Interface mutations in a minibinder against a Cyanovirin-N domain-containing protein

The target is a Cyanovirin-N domain-containing protein from Hypholoma sublateritium.

Target sequence: MLVRNTFLALVVLAYGGGAASVPGVADVVAGSTAAASSNITALKEVGLNIFGIEIGSRNQATVAWDSSLNPCSHFVPVAQPGAYECGRRFTISRQEGFTLEGCGGNMVIHQNGRLWGRCVRAIGHFACTNSATISTRLHCQQ

Starting binder sequence: MNFAVILVETEKGEYYAFYVEEREGKPIKVGRNKFKSEEDFKKFKEEVKKLAKNGKNLQNLKIEGAGQMRVFFEDEETYKKVLEILKKFQ

Folding the sequences together gives this model.
């Protein structure tokens, strides 16, 4: 009786592998919502997610930002210089309740007390206006 | 609106440009180009650096051994110039 749900199989096939099997499509400029999802998946498959949370330092304070945005204008404070940085709530892209956790070990991000994503070491620097520098320490992603 | 171009070198030696248009934390357009050679990737990277020079909005980043250069544009016209240049590497 479930065999007549053929459209469910087609939906699975439409998502399940088409993007991964056509990596050579040269779509330089244009993108639809479906193409955008395919390209986001492709970026994630190369080990990089531009929609993660990055943690770093600005003037020795702990700061966080959406990895897809310029940290120089979009960082938020997490902890003052010298302060313990885990357990402090911060907001990213209007989503509240993020905390950095696992200080002293394998660091993660929770949202409202639940695991949101895992962090890996990242090394990067932004030279911001007025000679301020933001350095990256962690890239965290779902 | 925010605009980003992200250049990626994978551990397998693949070369990509991703381009992202975003509004209020949500992607509204994400595109991709795979370069046929390291030389083409390097040529494009140098063109992007030239256009990003005034913005101080460039990050070189290493994550788990993969290389990444991110460039953030605050003006749509410079971003569109970068996309026009990218077409030359088709």
């Amino acid at each position: 009786m479930l065999v007549r749900n053929t459209f469910l199989a087609l939906v699975v096939l439409a998502y399940g592998g088409g993007a991964a099997s056509v990596p050579g499509v040269a779509d330089v400029v244009a993108g639809s919502t479906a193409a955008a999802s395919s390209n986001i998946t492709a970026l994630k498959e190369v080990g990089l997610n531009i929609f993660g949370i990055e943690i770093g330092s600005r003037n020795q304070a702990t700061v966080a930002w959406d990895s897809s945005l310029n940290p120089c204008s979009h960082f938020v404070p997490v902890a003052q210089p010298g302060a313990y940085e885990c357990g402090r709530r911060f907001t990213i892209s209007r989503q509240e309740g993020f905390t950095l956790e696992g200080c002293g070990g394998n660091m993660v991000i929770h949202q409202n007390g639940r695991l949101w994503g895992r962090c890996v070491r990242a090394i990067g620097h932004f030279a911001c206006t007025n000679s301020a520098t933001i350095s990256t320490r962690l890239h965290c992603q779902q | 609106m925010n605009f980003a171009v992200i250049l990626v070198e994978t551990e397998k030696g693949e070369y990509y440009a991703f381009y992202v248009e975003e509004r209020e934390g949500k992607p509204i357009k994400v595109g991709r180009n795979k370069f046929k050679s390291e030389e083409d990737f390097k040529k494009f990277k140098e063109e992007v650096k030239k256009l990003a020079k005034n913005g101080k909005n460039l990050q070189n980043l290493k994550i788990e051994g993969a290389g990444q250069m991110r460039v953030f544009f605050e003006d749509e016209e410079t971003y569109k110039k970068v996309l026009e240049i990218l077409k030359k590497f088709q």

All structures and binding changes described here are computational predictions, not measurements.

The first step is E22→R + I28→P + Q68→L. Binder E22, on strand 2, hydrogen-bonds to target S68 but lies near the like-charged D66. Loop residue I28 has no stable contact, and Q68, on strand 5, rests against target L48. In this variant, predicted recognition of the target is greatly improved over the starting design. R22 keeps the hydrogen bond and forms a salt bridge with target D66, P28 meets target I50 and F51, and L68 stays on target L48 as the binder shifts. Turning repulsion into attraction and adding nonpolar contact may both help, though their shares cannot be separated. This variant becomes the parent sequence.

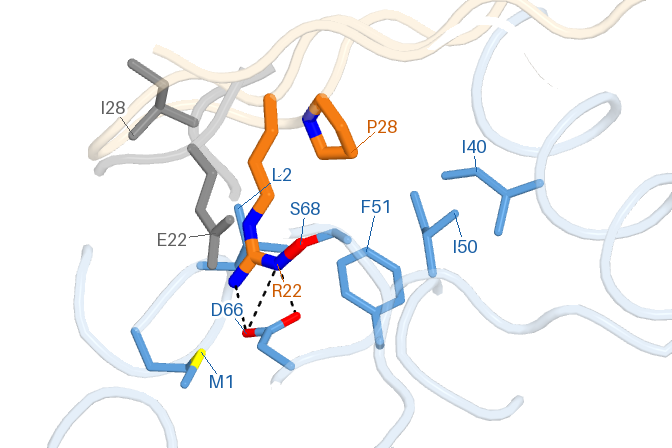
E22→R and I28→P with target I50, F51, D66 and S68, showing old side chains in gray, new ones in orange and target residues in blue. These views use one predicted model apiece and draw its polar contacts as dashes; some don't hold up in repeat predictions, and the text doesn't count them.

In R32→V + K62→E, binder R32 on strand 3 hydrogen-bonds to target N39 and touches A42, while K62 on strand 4 pairs backbone to backbone with target I123. Relative to the parent sequence, the mutations make the modelled interaction neither appreciably stronger nor weaker, and they are not kept. V32 still touches target N39, suggesting that the lost hydrogen bond is dispensable. E62 preserves the backbone pairing, which needs no particular side chain.

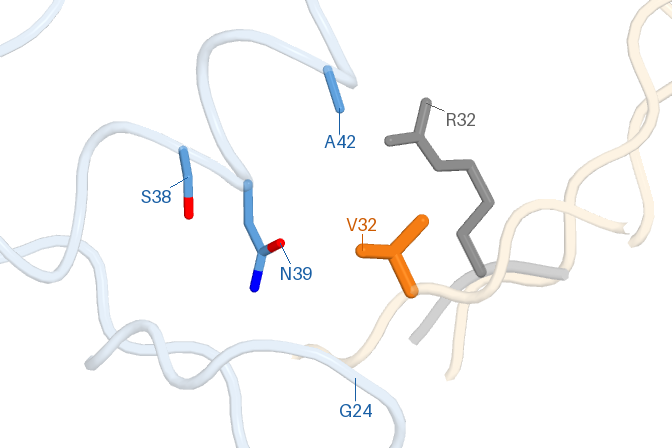
R32→V beside target S38, N39 and A42.

The next step is V30→I + L61→K + F72→Y. Binder V30 lies against target N39 and I40, L61 against target A122, I123 and T136, and F72, on strand 5, against target S68, L69, N70 and F126. Predicted binding deteriorates sharply relative to the parent sequence. No reliable arrangement of the complex emerges, so contacts cannot explain the loss, although a charge at the largely nonpolar site of L61 is one plausible cause.

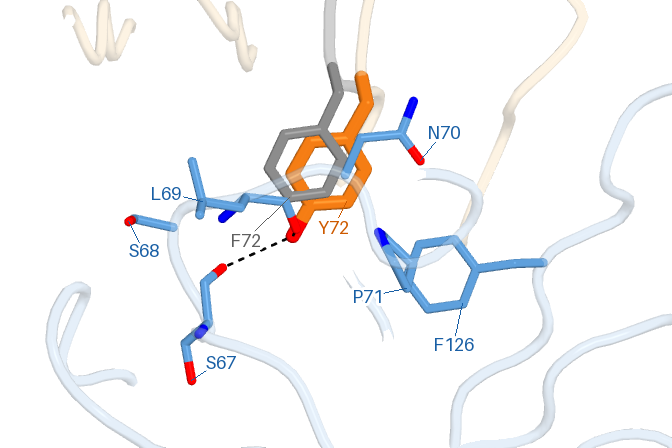
F72→Y with target S68, L69, N70 and F126.

K56→A + F72→D alters the same phenylalanine and a binder loop lysine that touches target T129. The variant's affinity is expected to sink far below that of the parent sequence. Again the binder cannot be placed with confidence. Exchanging a well-packed ring for a small carboxylate seems the likelier cause, but neither mutation is tested alone.

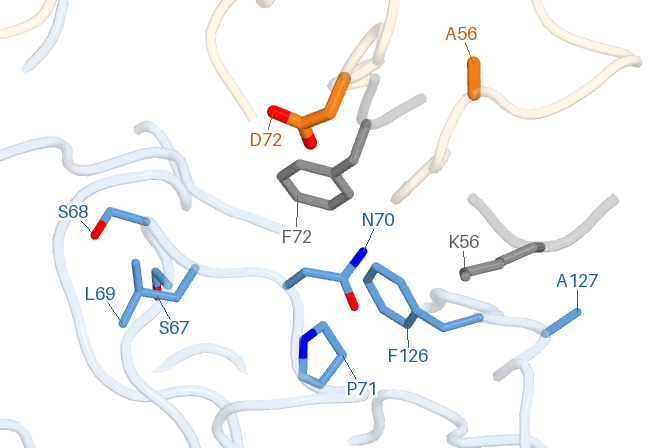
K56→A and F72→D with target L69, N70, F126 and A127.

R22→M + Q59→K + N60→Q replaces the salt-bridging arginine and two residues of strand 4. Binder Q59 contacts target H125 and F126 and hydrogen-bonds to T136, whereas N60 only grazes target residues 123 to 125. The computed effect is to weaken binding greatly. In a shifted complex, M22 touches target S68 and K59 touches target F126, but the salt bridge and both side-chain hydrogen bonds are gone, which may account for the decline.

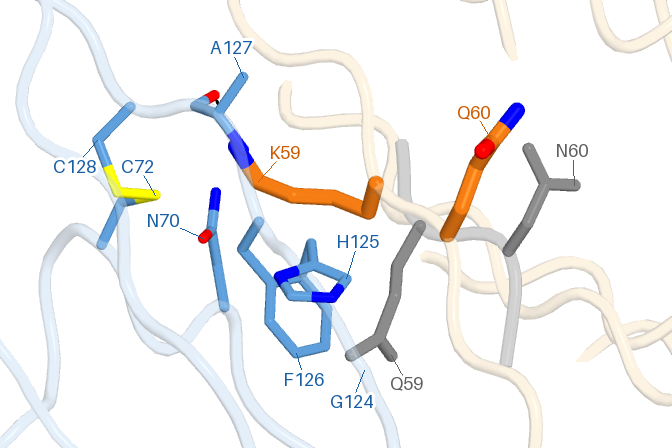
Q59→K and N60→Q near target G124, H125 and F126.

K62→R + F89→Y changes the binder residue paired with target I123 and a helix 2 residue that has no lasting target contact. In this variant, predicted recognition is improved over the parent sequence. R62 keeps the backbone bond and Y89 remains out of steady contact, while binder R22 picks up target L69 and Q59 picks up target G124. These small changes do not clearly explain the gain. Both mutations are carried forward.

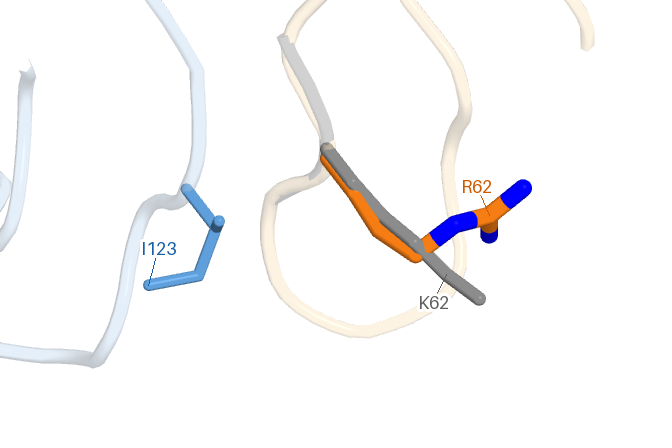
K62→R beside target I123.

N57→F replaces a strand 4 asparagine that hydrogen-bonds to target N70 and pairs with the backbone of target A127. Relative to the parent sequence, it makes the predicted interaction much weaker. F57 reaches target C72, but both bonds disappear, and the binder shifts, losing contacts with target L43 and I50 elsewhere. The site appears to suit a compact polar amide better than a bulky ring.

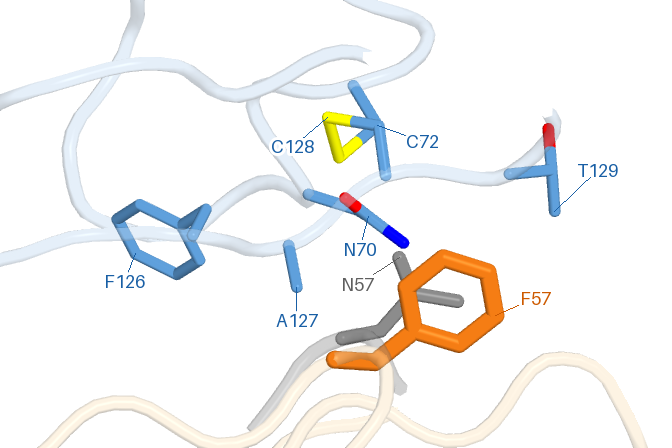
N57→F with target N70, C72 and A127.

N2→L + T10→I acts on strand 1, where N2 rests on target L69 and T10 brushes target V46. Modelled binding deteriorates greatly from that of the parent sequence. I10 now packs against V46, but L2 scarcely reaches L69, and the displaced binder loses packing at target I123, G124 and T129. Added hydrophobicity seems not to compensate for the disturbed fit.

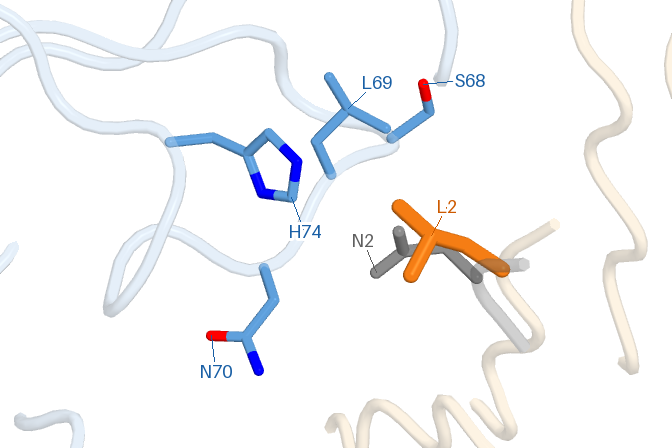
N2→L near target S68, L69 and N70.

In F18→H + R22→D + A66→S, binder F18 on strand 2 sits against the target helix at A42 and L43, R22 bridges to target D66, and A66 skims target V46. The variant's affinity is predicted to fall far below that of the parent sequence. The binder docks differently, with H18 on target F51, D22 bonded to target H74 and S66 without a stable partner. Repulsion from target D66 and loss of nonpolar packing on the helix could each contribute.

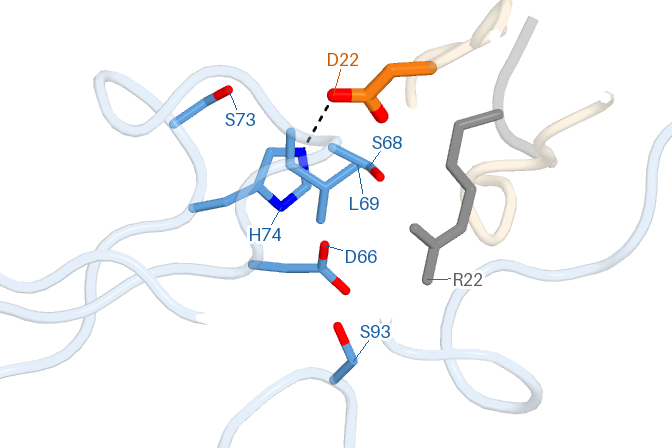
R22→D with target D66, S68 and H74.

F18→L + Y19→M + R62→F changes that helix-facing phenylalanine, its neighbour with no steady target contact, and the arginine paired with target I123. Together they weaken computed binding severely. The binder adopts another orientation, in which L18 grazes target F51 and M19 grazes target L43. Since F62 retains its backbone bond, the missing ring at position 18 is a reasonable suspect.

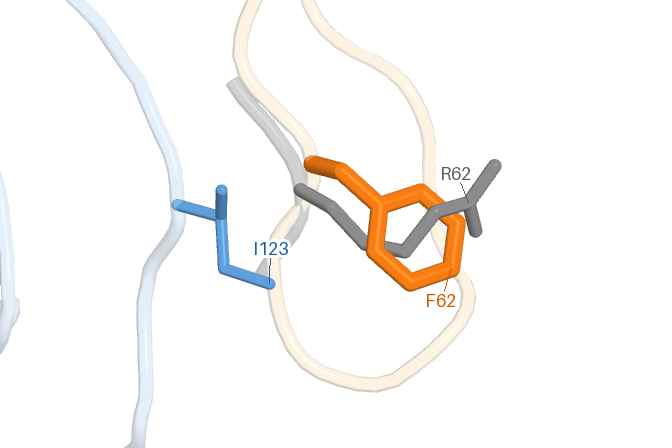
R62→F beside target I123.

E64→R reverses the charge of a binder loop residue lying against target V120. Predicted recognition of the target is improved over the parent sequence. R64 rests on target G47 instead. A positive charge may suit the surroundings, which include target E45, but no salt bridge appears and the contacts leave the gain unexplained. The mutation joins the parent sequence.

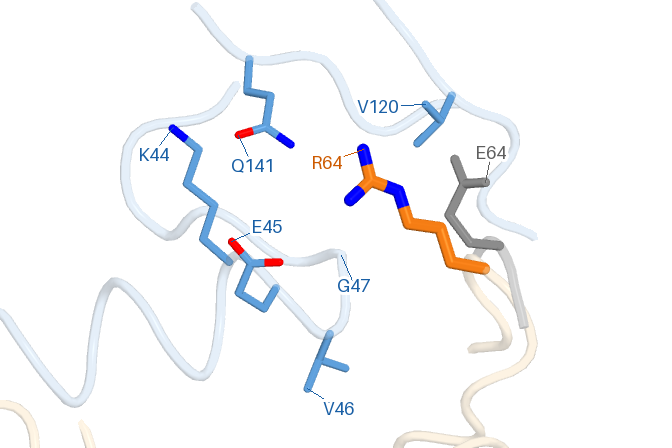
E64→R with target E45, G47 and V120.

F18→I + R70→V replaces the ring on target A42 and L43, together with a strand 5 arginine that forms a salt bridge with target E54 and hydrogen-bonds to the backbone of target S67. The pair makes the modelled interaction far weaker than that of the parent sequence. No dependable structure results. Valine cannot reproduce either polar interaction, and isoleucine may fit the helix poorly, so either could be responsible.

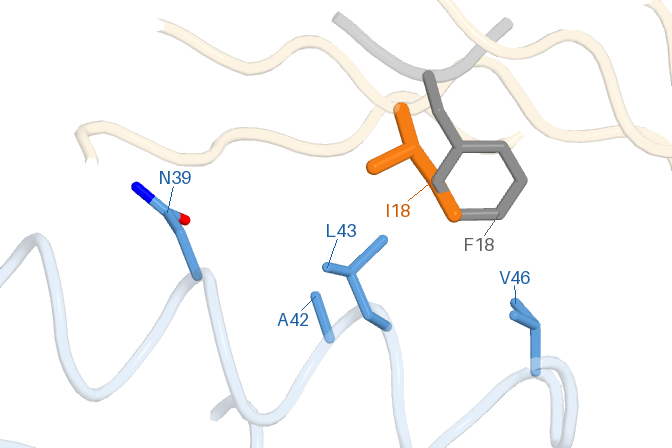
F18→I near target A42, L43 and V46.

F18→Q + A66→L + E74→D alters binder F18 and two peripheral residues, A66 near target V46 and E74 near target N70 and S73. Relative to the parent sequence, predicted binding deteriorates steeply. The binder shifts, Q18 meets target A26, L66 brushes target P23, and D74 has no stable contact. Packing at target V46, L48 and I50 is lost, consistent with F18 helping to seat the binder on this nonpolar surface.

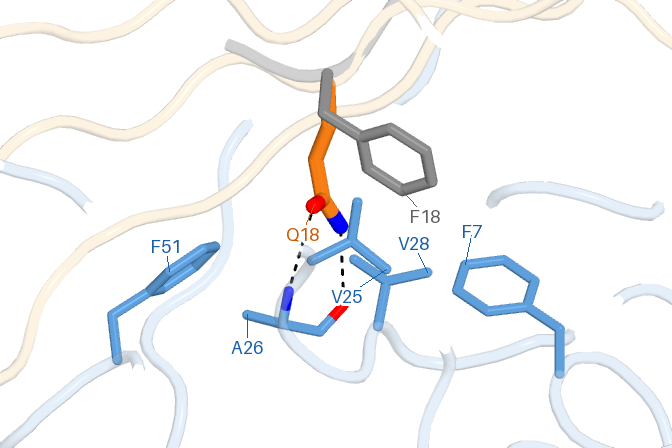
F18→Q near target V25, A26 and F51, with the old binder superimposed on the new pose.

In N2→D + I63→V, binder N2 touches target L69, and I63 on strand 4 nestles among target G47, V120, A122 and H139. The variant's affinity is expected to drop below that of the parent sequence. D2 adds hydrogen bonds to target H74 and the N70 backbone, but the shorter V63 no longer reaches V120 or H139. The lost packing may outweigh the new bonds.

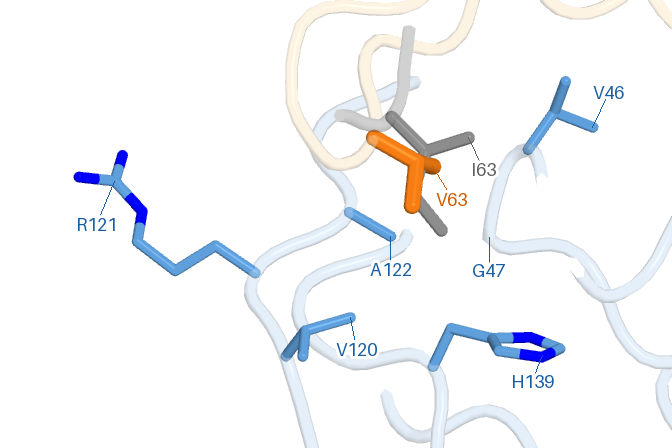
I63→V with target G47, V120, A122 and H139.

R22→H alone replaces the binder arginine that engages target D66, S68 and L69. Its predicted effect is to weaken binding. H22 makes only a glancing contact with S68, probably because histidine is too short and too rarely charged to sustain the salt bridge.

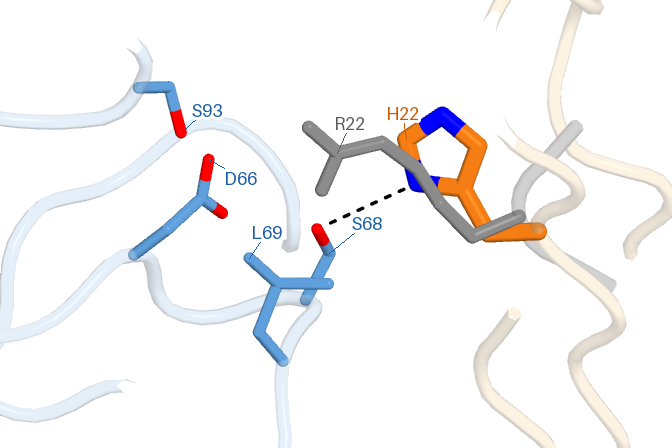
R22→H with target D66, S68 and L69.

L61→F enlarges the strand 4 leucine resting on target A122, I123 and T136. Modelled recognition is about equal to that of the parent sequence, which is retained. F61 lightly touches target L48, A122, I123 and G124, suggesting that this site tolerates another hydrophobic residue without benefiting from its bulk.

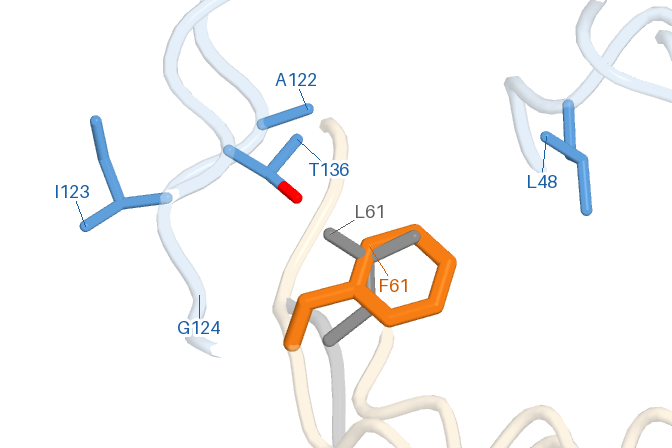
L61→F with target L48, A122, I123 and T136.

The best design carries E22→R + I28→P + K62→R + E64→R + Q68→L + F89→Y. Its interface is modelled with confidence, and its predicted binding is far better than that of the starting design.

Final binder sequence: MNFAVILVETEKGEYYAFYVERREGKPPKVGRNKFKSEEDFKKFKEEVKKLAKNGKNLQNLRIRGAGLMRVFFEDEETYKKVLEILKKYQ

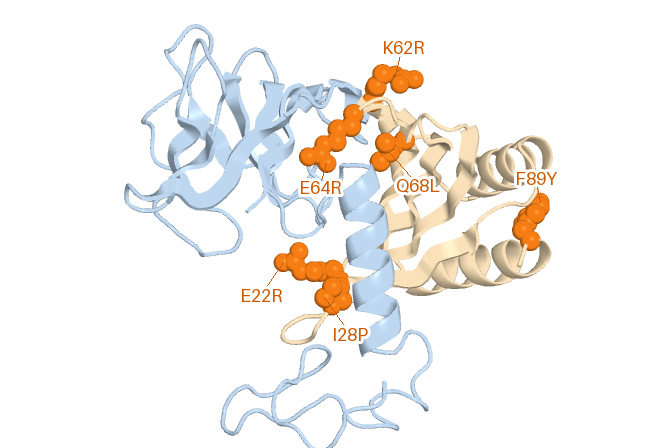
The final complex, with the target in pale blue, the binder in pale orange and the mutated side chains as orange spheres.

Against this target, the predictions favor a nonpolar binder surface over target residues A42 to F51, supplied by I6, V8, F18, P28 and L68. They also favor long, positive side chains at binder positions 22 and 70, opposite target D66 and E54, and arginine over glutamate at 64. Strand 4 pairs with the target backbone at I123 and H125, and does best with polar amides at 57 and 59, a hydrophobic residue at 61 and isoleucine at 63, while position 62 appears more tolerant. The predictions disfavor a bulky ring at 57 and shorter, neutral or acidic residues at 22. Phenylalanine is the safest choice at 18 and 72, since every variant replacing either is predicted to bind far more weakly, although each also carries other mutations.